# Fitting a nanobody to a Solanum peptidylprolyl isomerase

How can a binder hold a surface that mixes charged and oily side chains? This site on a Solanum peptidylprolyl isomerase sets acidic residues and an arginine among aromatic rings, so a partner must cover hydrophobic groups while satisfying the polar ones beside them. All structures and binding effects here are computed, and none is measured.

Target, possibly a single domain of the protein: MSVMINNSILWVWNLNSVTEDEDIYTIFSRFEIVIFAQIIRDLETWDSHCYGFIEFEDNEACELAYFNMYNAIIDDRRIHVSFSHETILNIQQDNNQHE

Starting nanobody: QVQLVESGGGSVQAGGSLRLSCAASGQTSSIKMMGWFRQAPGKEREGVAALSTGFPFPYYADSVKGRFTVSLDNAKNTVYLQMNSLKPEDTALYYCAAMVTSGSAYRRNIKQIYWGQGTQVTVSA

Structure prediction before any mutation:
């Protein structure tokens, strides 16, 4: 049984609504291999919730991305990045709100 | 303006498979996402699956994960939906959709979704 609360997942907050999944994939791939990247969107409208998460192949890649992208600007917005030990719980919370 | 042409709908028995296709034409360079919605009688339209242009990480509704696969051929501006292990609950009118965004130059977030005519999928017990 593996635990999904390691430092390989990075939250990205305060995104511009025009920022696309390909943009965060491309930008963050500068640091290491991205396994998974997704902006959280309303499935019915495809509106961006203006946050998302990125999974890197290992903790070192995630840490490098964190420090290099701290307070970075994407599409004229100053983003916030954070390590996430609770990414699974946050996704479950959002899904429960959409019952 | 973008126009969408769907194909591949039909009737199958439970457990069967269908593959939907949707070709986009017009100002296709502006498309940022393509995907599929469905609407069963008496229900609201719901999102099923989607991909960002050229991006390998698709979105799926929980009810179809593991059974449906969305894919995109960027060269043909064509999105596909492979539907396996079909259930009667999947019976619906399936719509292709394409999202276009504009406004980063104007700092406005204008989103437009273009819709196909829909293709019927009917799954009998």
């Amino acid at each position: 049984m593996s635990v999904m609360i390691n430092n390989s997942i990075l939250w990205v907050w305060n995104l511009n609504s025009v920022t696309e999944d390909e943009d965060i994939y491309t930008i963050f791939s500068r640091f290491e291999i991205v396994i998974f990247a997704q902006i959280i969107r309303d499935l019915e409208t495809w509106d961006s919730h203006c946050y998302g998460f990125i999974e890197f192949e290992d903790n070192e890649a995630c840490e490098l991305a964190y420090f290099n992208m701290y307070n970075a600007i994407i599409d004229d917005r100053r983003i916030h990045v954070s390590f996430s030990h609770e990414t699974i719980l946050n996704i479950q919370q959002d899904n429960n709100q959409h019952e | 303006q973008v126009q969408l042409v769907e194909s591949g709908g039909g009737s199958v028995q439970a457990g069967g498979s269908l593959r939907l296709s949707c070709a986009a034409s017009g100002q296709t360079s502006s498309i940022k996402m393509m995907g599929w919605f469905r609407q069963a009688p008496g229900k609201e339209r719901e999102g099923v699956a989607a991909l960002s242009t050229g991006f390998p990480f698709p979105y799926y509704a929980d009810s179809v994960k593991g059974r449906f696969t969305v894919s995109l051929d960027n060269a043909k501006n064509t999105v596909y939906l492979q539907m396996n292990s079909l259930k009667p609950e999947d019976t619906a009118l399936y719509y292709c959709a394409a999202m276009v965004t504009s406004g980063s130059a104007y700092r406005r977030n204008i989103k437009q979704i273009y819709w196909g005519q829909g293709t019927q999928v009917t799954v009998s017990a």

Residues are numbered sequentially along each chain, without an antibody numbering scheme. Each step changes the nanobody and compares it with the parent sequence, the best design up to that point.

## 1. Y59W

Can the Y59W variant out-bind the parent sequence?

Prediction: No, it falls short. Tyr59 in CDR2 lies against the target's Gln38 and Arg41 and hydrogen-bonds to its Ile39 backbone. With tryptophan, no reliable binding pose emerges. The larger ring lacks a hydroxyl and may be unable to reproduce that fit. Tyr59 stays.

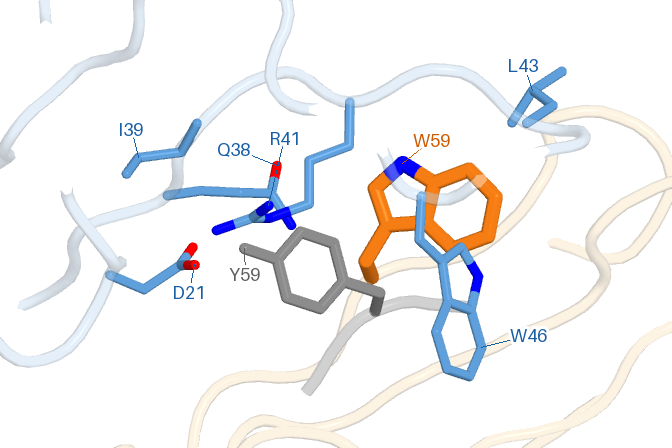
Y59W near the target's Gln38, Ile39 and Arg41, with the old side chain gray, the new one orange and target residues blue. Throughout, dashed lines are the polar contacts of just the one model drawn; the text goes by what most predictions agree on, which may be fewer bonds.

## 2. A98L

Is A98L likely to strengthen binding?

Prediction: No, it is probably neutral. Ala98 in CDR3 only grazes the target's Trp46, and leucine does the same. The extra hydrophobic bulk finds nothing more to cover, and the change is dropped.

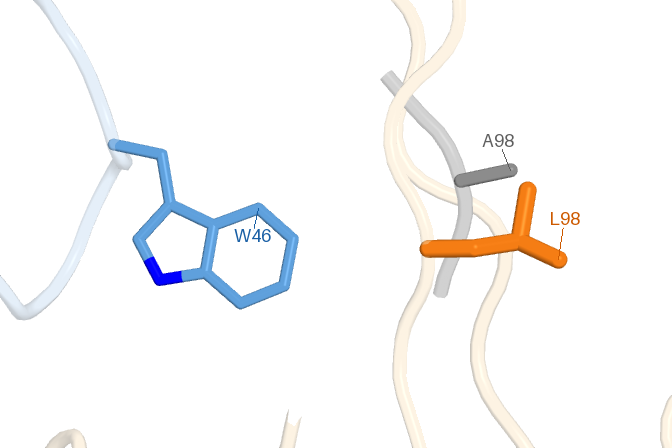
A98L beside the target's Trp46.

## 3. S52I+R107G

Is the S52I+R107G variant likely to gain or lose affinity?

Prediction: It is likely to lose affinity. Ser52 in CDR2 just reaches the target's Asp21, while Arg107 in CDR3 has no lasting contact. The variant has no dependable pose and is set aside. A branched, oily side chain may fit poorly beside the aspartate, but this step cannot separate the two changes.

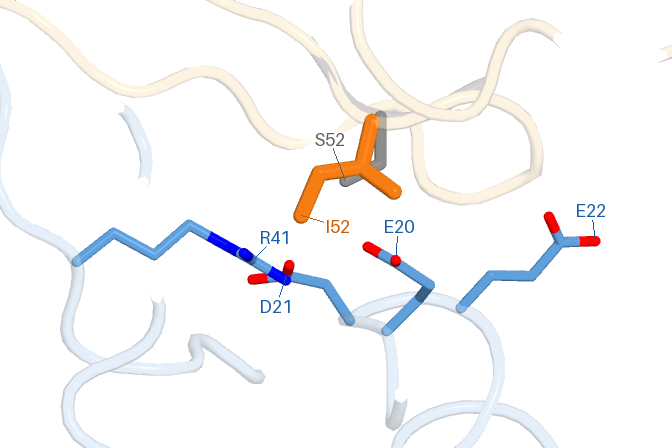
S52I near the target's Asp21 and Arg41, with the variant overlaid on the earlier pose.

## 4. M99R+T101V

Would the M99R+T101V variant lose its grip on the target?

Prediction: No, its grip should tighten. In CDR3, Arg99 keeps methionine's contact with the target's Trp46 and adds a salt bridge to Glu20, although it sits near the like-charged Arg41. Residue 101 skims Glu20 as either threonine or valine, and the binder's Lys111 loses a hydrogen bond to the target's Thr45 backbone. The new salt bridge is a plausible cause, but neither change is tested alone. Both enter the parent sequence.

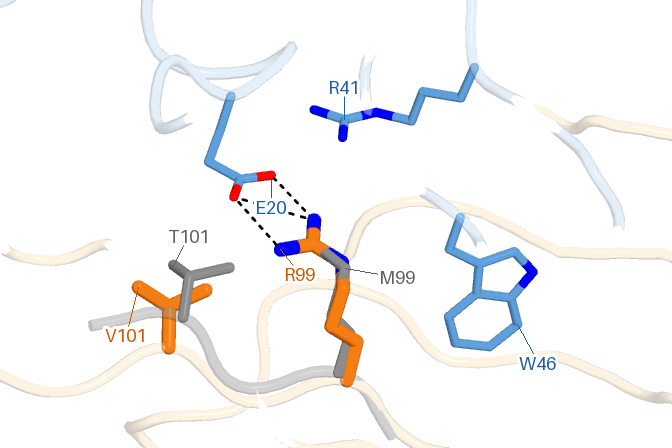
M99R+T101V with the target's Glu20, Arg41 and Trp46.

## 5. A50V

Can the A50V variant bind more tightly than the parent sequence?

Prediction: No, it binds less well. Both alanine and valine at this CDR2 position rest against the target's Trp46, but the variant loses salt bridges from the binder's Arg108 and Lys111 to the target's Asp75 and Asp47, respectively. The added methyl groups may nudge the binder out of place. Ala50 is retained.

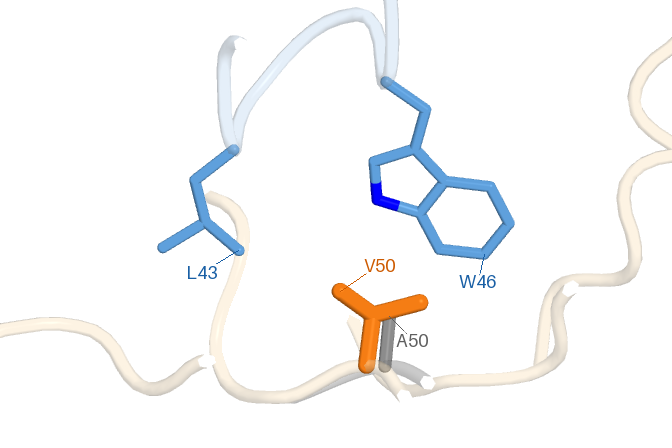
A50V beside the target's Leu43 and Trp46.

## 6. F57Y

Is F57Y likely to improve binding?

Prediction: Yes, it likely is. Phe57 in CDR2 contacts the target's Phe36 and Ala37. Tyr57 meets Val3, Phe36 and Phe53, and its backbone hydrogen-bonds to Gln38. The binder's Phe55 gains the target's Ala37 and its Tyr59 bonds to the Arg41 backbone, while some other contacts lapse, including Arg108's salt bridge to the target's Asp75. A more polar residue may seat the loop better along this strand. F57Y is carried forward.

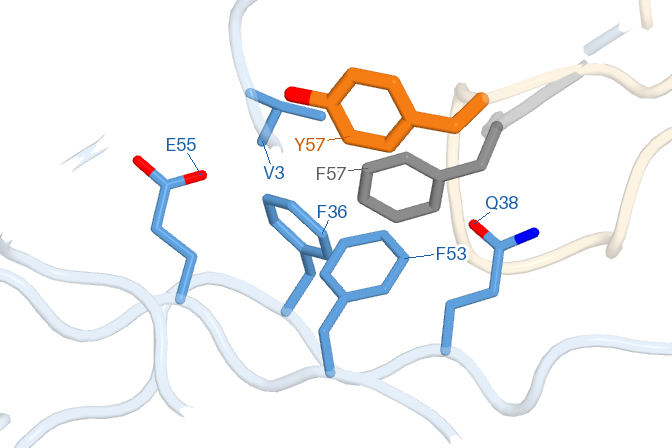
F57Y near the target's Val3, Phe36, Gln38 and Phe53, with the old binder overlaid on the new pose.

## 7. G35P+K111E

Should G35P+K111E raise or lower affinity?

Prediction: It is likely to lower affinity sharply. Gly35 in CDR1 sits at the edge of the target's Trp46, and Lys111 in CDR3 hydrogen-bonds to its Ser17 backbone. The variant finds no convincing pose. Proline could distort the binder's backbone, and glutamate brings negative charge toward an acidic surface. Either could be responsible, and neither is kept.

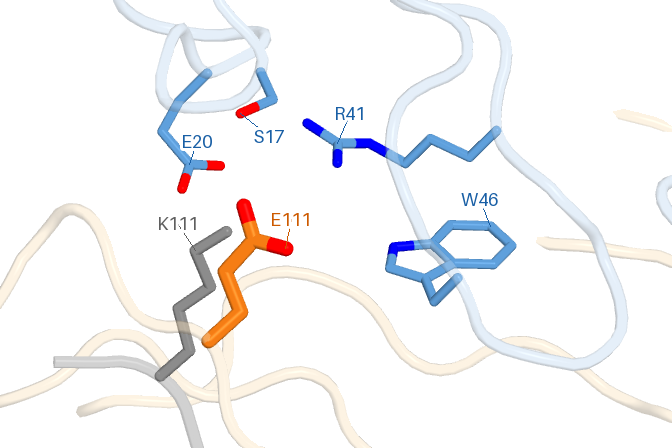
K111E near the target's Ser17, Glu20, Arg41 and Trp46.

## 8. R107G

If the R107G variant were made, would its grip loosen?

Prediction: No, its grip stays about the same. Arg107 only brushes the target's Val18 and Asp75. Glycine gives up those touches, while the binder's Lys111 gains a hydrogen bond to the target's Val18 backbone. This points to S52I as the likelier problem in step 3, although the parent sequence has since changed. Arg107 remains.

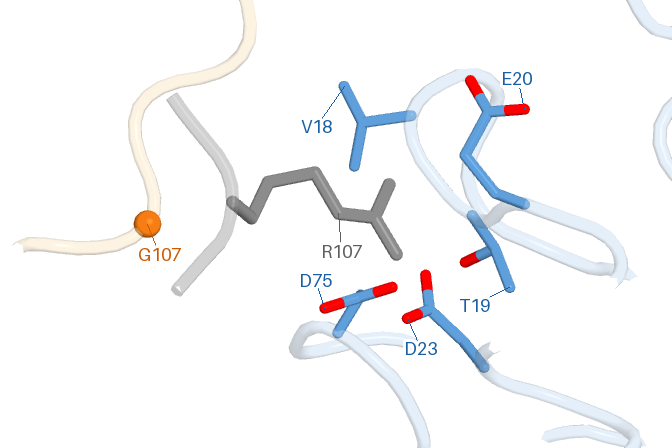
R107G near the target's Val18 and Asp75.

## 9. Y57S

Can the Y57S variant outdo the parent sequence?

Prediction: No, it ties. Serine gives up tyrosine's contacts with the target's Val3 and Phe53, but touches Phe36 and Gln38 and hydrogen-bonds to Asp21. The pose shifts, and the binder's Pro58 backbone now bonds to the target's Gln38. New polar contacts seem to offset the missing ring, so an aromatic residue is not essential here. Tyr57 stays.

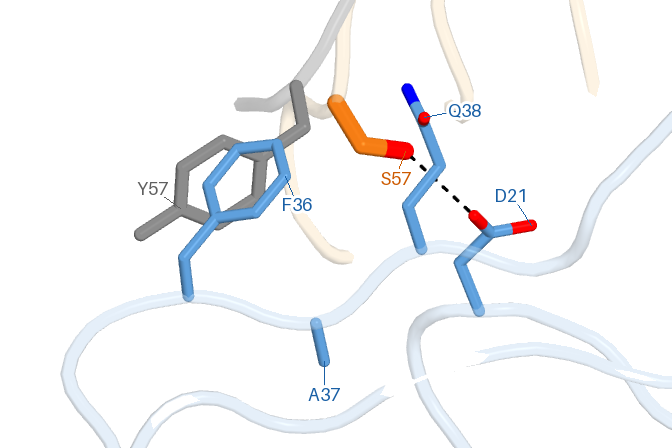
Y57S near the target's Asp21, Phe36 and Gln38, with the old binder overlaid on the new pose.

## 10. G35V+S52Y

Is G35V+S52Y likely to strengthen binding?

Prediction: No, it probably weakens it greatly. The binder's Gly35 lightly touches the target's Trp46, and its Ser52 lightly touches Asp21 and Gln38. Enlarging both leaves no credible pose. Crowding is a reasonable guess, though this step cannot say at which position. The pair is discarded.

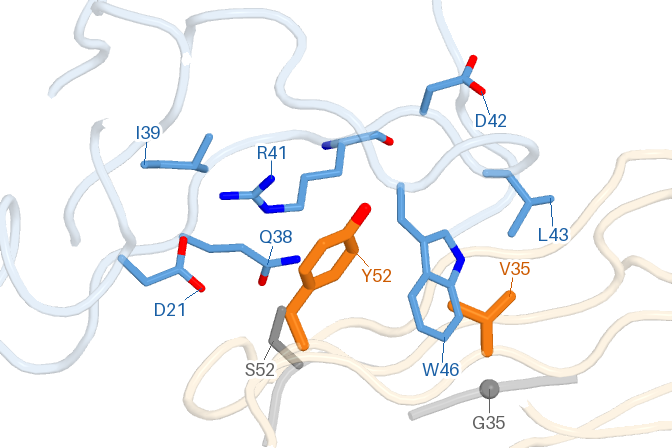
G35V+S52Y near the target's Asp21, Gln38 and Trp46, with the variant overlaid on the earlier pose.

## 11. G54L

Is the G54L variant likely to gain or lose affinity?

Prediction: It is likely to gain affinity. Gly54 in CDR2 makes no consistent contact, whereas leucine lies against the target's helical Asp21 and Glu22, presumably on their carbon portions. The binder's Ser52 now hydrogen-bonds to the target's Gln38, Phe55 trades Asp21 for Ile35, and Tyr57 reaches Ile40 but loses its backbone bond to Gln38. Leucine appears to fill unused space, and it joins the parent sequence.

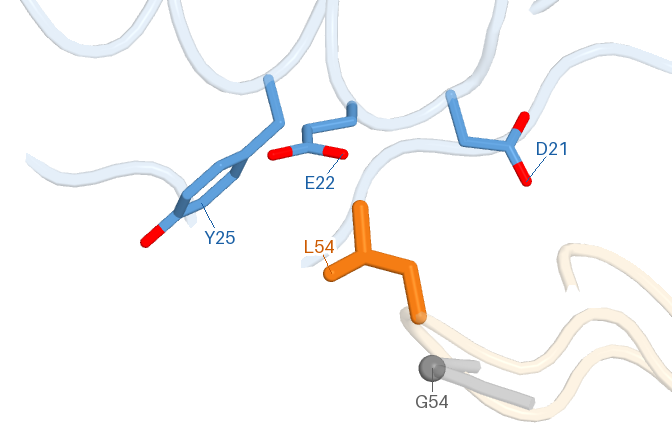
G54L beside the target's Asp21, Glu22 and Tyr25.

## 12. R107G

With Leu54 in place, would R107G cost the binder any grip?

Prediction: No, its grip holds. Arg107 now grazes only the target's Val18, and glycine has no persistent contact. The binder's Lys111 picks up a hydrogen bond to the target's Ser17 backbone. The arginine again seems to contribute little, and the parent sequence is unchanged.

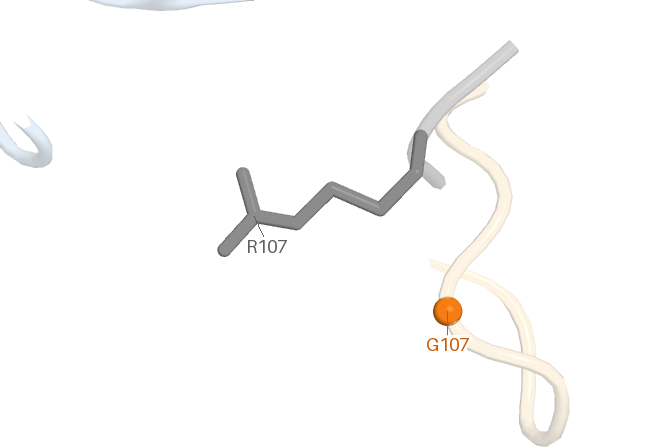
R107G, with the old binder overlaid on the new pose and no target residue near enough to draw.

## 13. K32S

Can the K32S variant out-bind the parent sequence?

Prediction: No, the two are level. Lys32 in CDR1 forms a salt bridge with the target's Glu22, while serine merely skims Glu20. The binder's Arg99 also stops resting on the target's Arg41. The bridge may be worth little because water competes for both charges. Lys32 is kept.

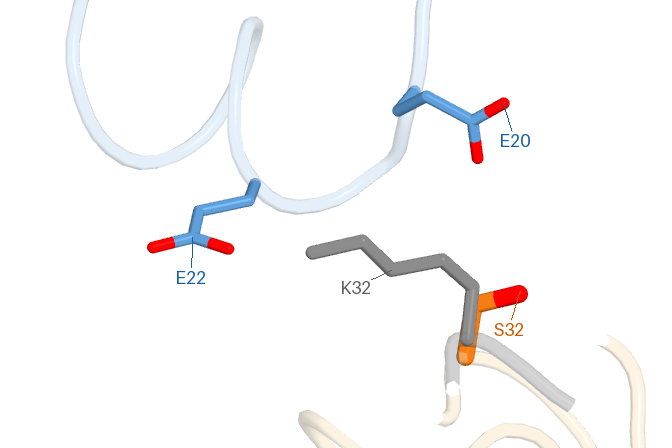
K32S near the target's Glu20 and Glu22.

## 14. K32R

Is K32R likely to tighten binding?

Prediction: No, it probably makes no difference. Arginine forms the same salt bridge to the target's Glu22 that lysine does. Together with the serine result, this suggests a tolerant position. The change is not adopted.

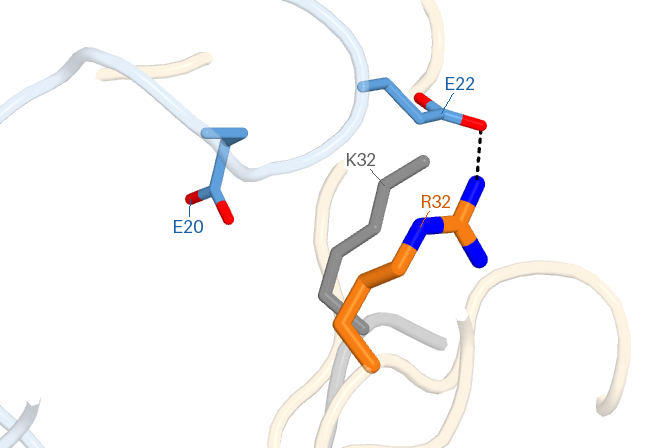
K32R near the target's Glu20 and Glu22.

## 15. S52Y

Should S52Y on its own raise or lower affinity?

Prediction: It is likely to lower affinity by a wide margin. Tyrosine replaces serine's hydrogen bond to the target's Gln38 with packing against Asp21, Gln38 and Arg41 and a bond to the Ile39 backbone. Its neighbors pay for this: the binder's Tyr59 loses its own bond to that backbone, Leu54 leaves the target's Asp21, and Tyr57 leaves Ile40. The ring seems to displace the rest of CDR2, and a new salt bridge from the binder's Arg108 to the target's Asp23 does not compensate. Ser52 stays.

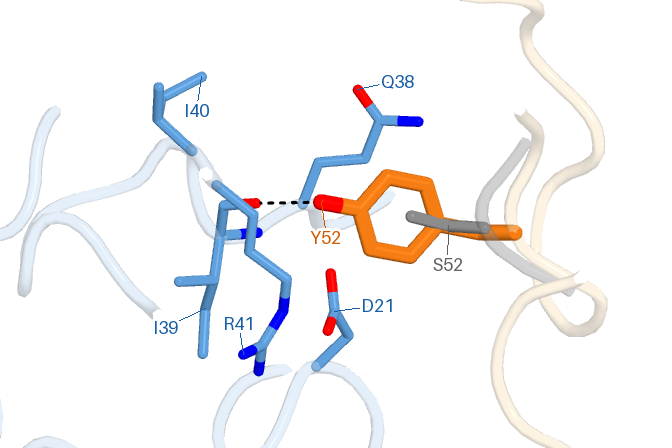
S52Y among the target's Asp21, Gln38, Ile39 and Arg41.

## 16. R99H+N109L

Would the R99H+N109L variant lose its grip?

Prediction: Yes, its grip should loosen greatly. His99 still contacts the target's Trp46, but the Glu20 salt bridge and the packing against Arg41 disappear. Leu109, also in CDR3, rests on the target's Val18, which asparagine hardly reaches. Losing the long, charged side chain at 99 is the likelier cause, though the changes are not separated. Neither is kept.

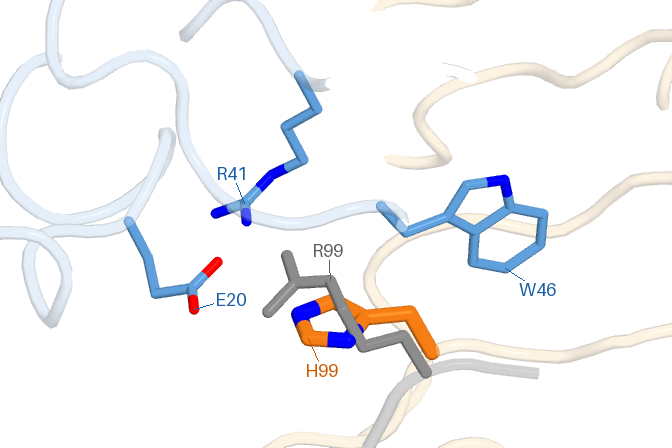
R99H with the target's Glu20, Arg41 and Trp46.

## 17. N109R

Can the N109R variant beat the parent sequence?

Prediction: No, it ties. Where Asn109 only brushes the target's Val18, arginine lies along Glu20 and forms salt bridges with Glu22 and Asp23. The binder's Met33 gains the contact with the target's Arg41 that Arg99 loses. The contacts do not explain why the added bridges bring no benefit. Asn109 remains.

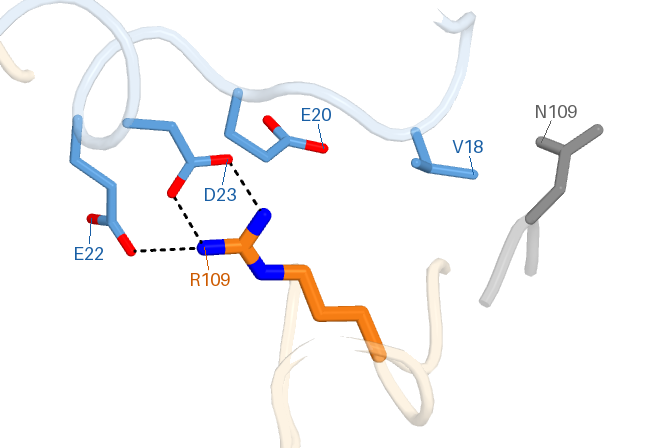
N109R near the target's Val18, Glu20, Glu22 and Asp23, with the old binder overlaid on the new pose.

## The resulting design

The best design carries G54L+F57Y+M99R+T101V. It is predicted to bind far better than the starting nanobody, with a confidently modelled interface.

Final sequence: QVQLVESGGGSVQAGGSLRLSCAASGQTSSIKMMGWFRQAPGKEREGVAALSTLFPYPYYADSVKGRFTVSLDNAKNTVYLQMNSLKPEDTALYYCAARVVSGSAYRRNIKQIYWGQGTQVTVSA

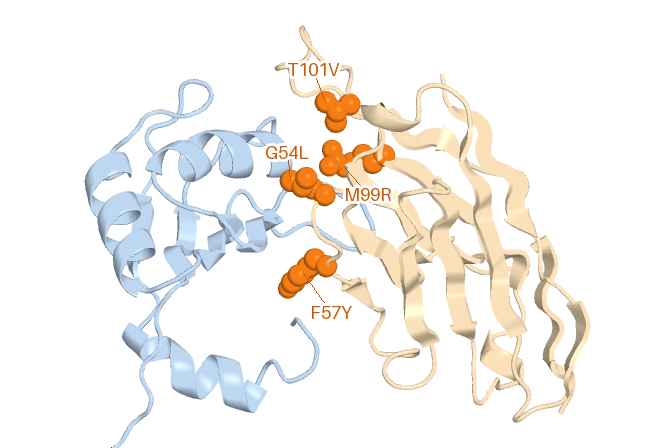
The whole final complex, with the target pale blue, the binder pale orange and side chains that differ from the start as orange spheres.

## What this target wants from a binder

The predictions favor a close fit around the target's Trp46, supplied by the binder's Met33, Phe37, Ala50, Ala97 and Arg99. Position 50 does better as alanine than as valine. Position 99 appears to suit a long, positive side chain that also reaches the target's Glu20, with Val101 alongside, although its effect is never isolated.

Along the target's strand from Ile35 to Ile39 and its neighboring helix, the predictions favor a CDR2 with a small serine at 52, leucine at 54 and tyrosine at 59 for bonding to the target's backbone. Phe55 covers the target's Tyr25 and the strand. Tyrosine improves on phenylalanine at 57, and serine does about as well as tyrosine.

The changes tried at binder positions 32, 98 and 107, and arginine at 109, leave predicted binding unchanged, so more salt bridges do not guarantee a gain. The predictions argue against bulk at 50 or 52 and tryptophan at 59. Replacing Gly35 or reversing the charge of Lys111, which pairs with the target's Asp47 in the final model, also looks risky, though both are tested only alongside other changes.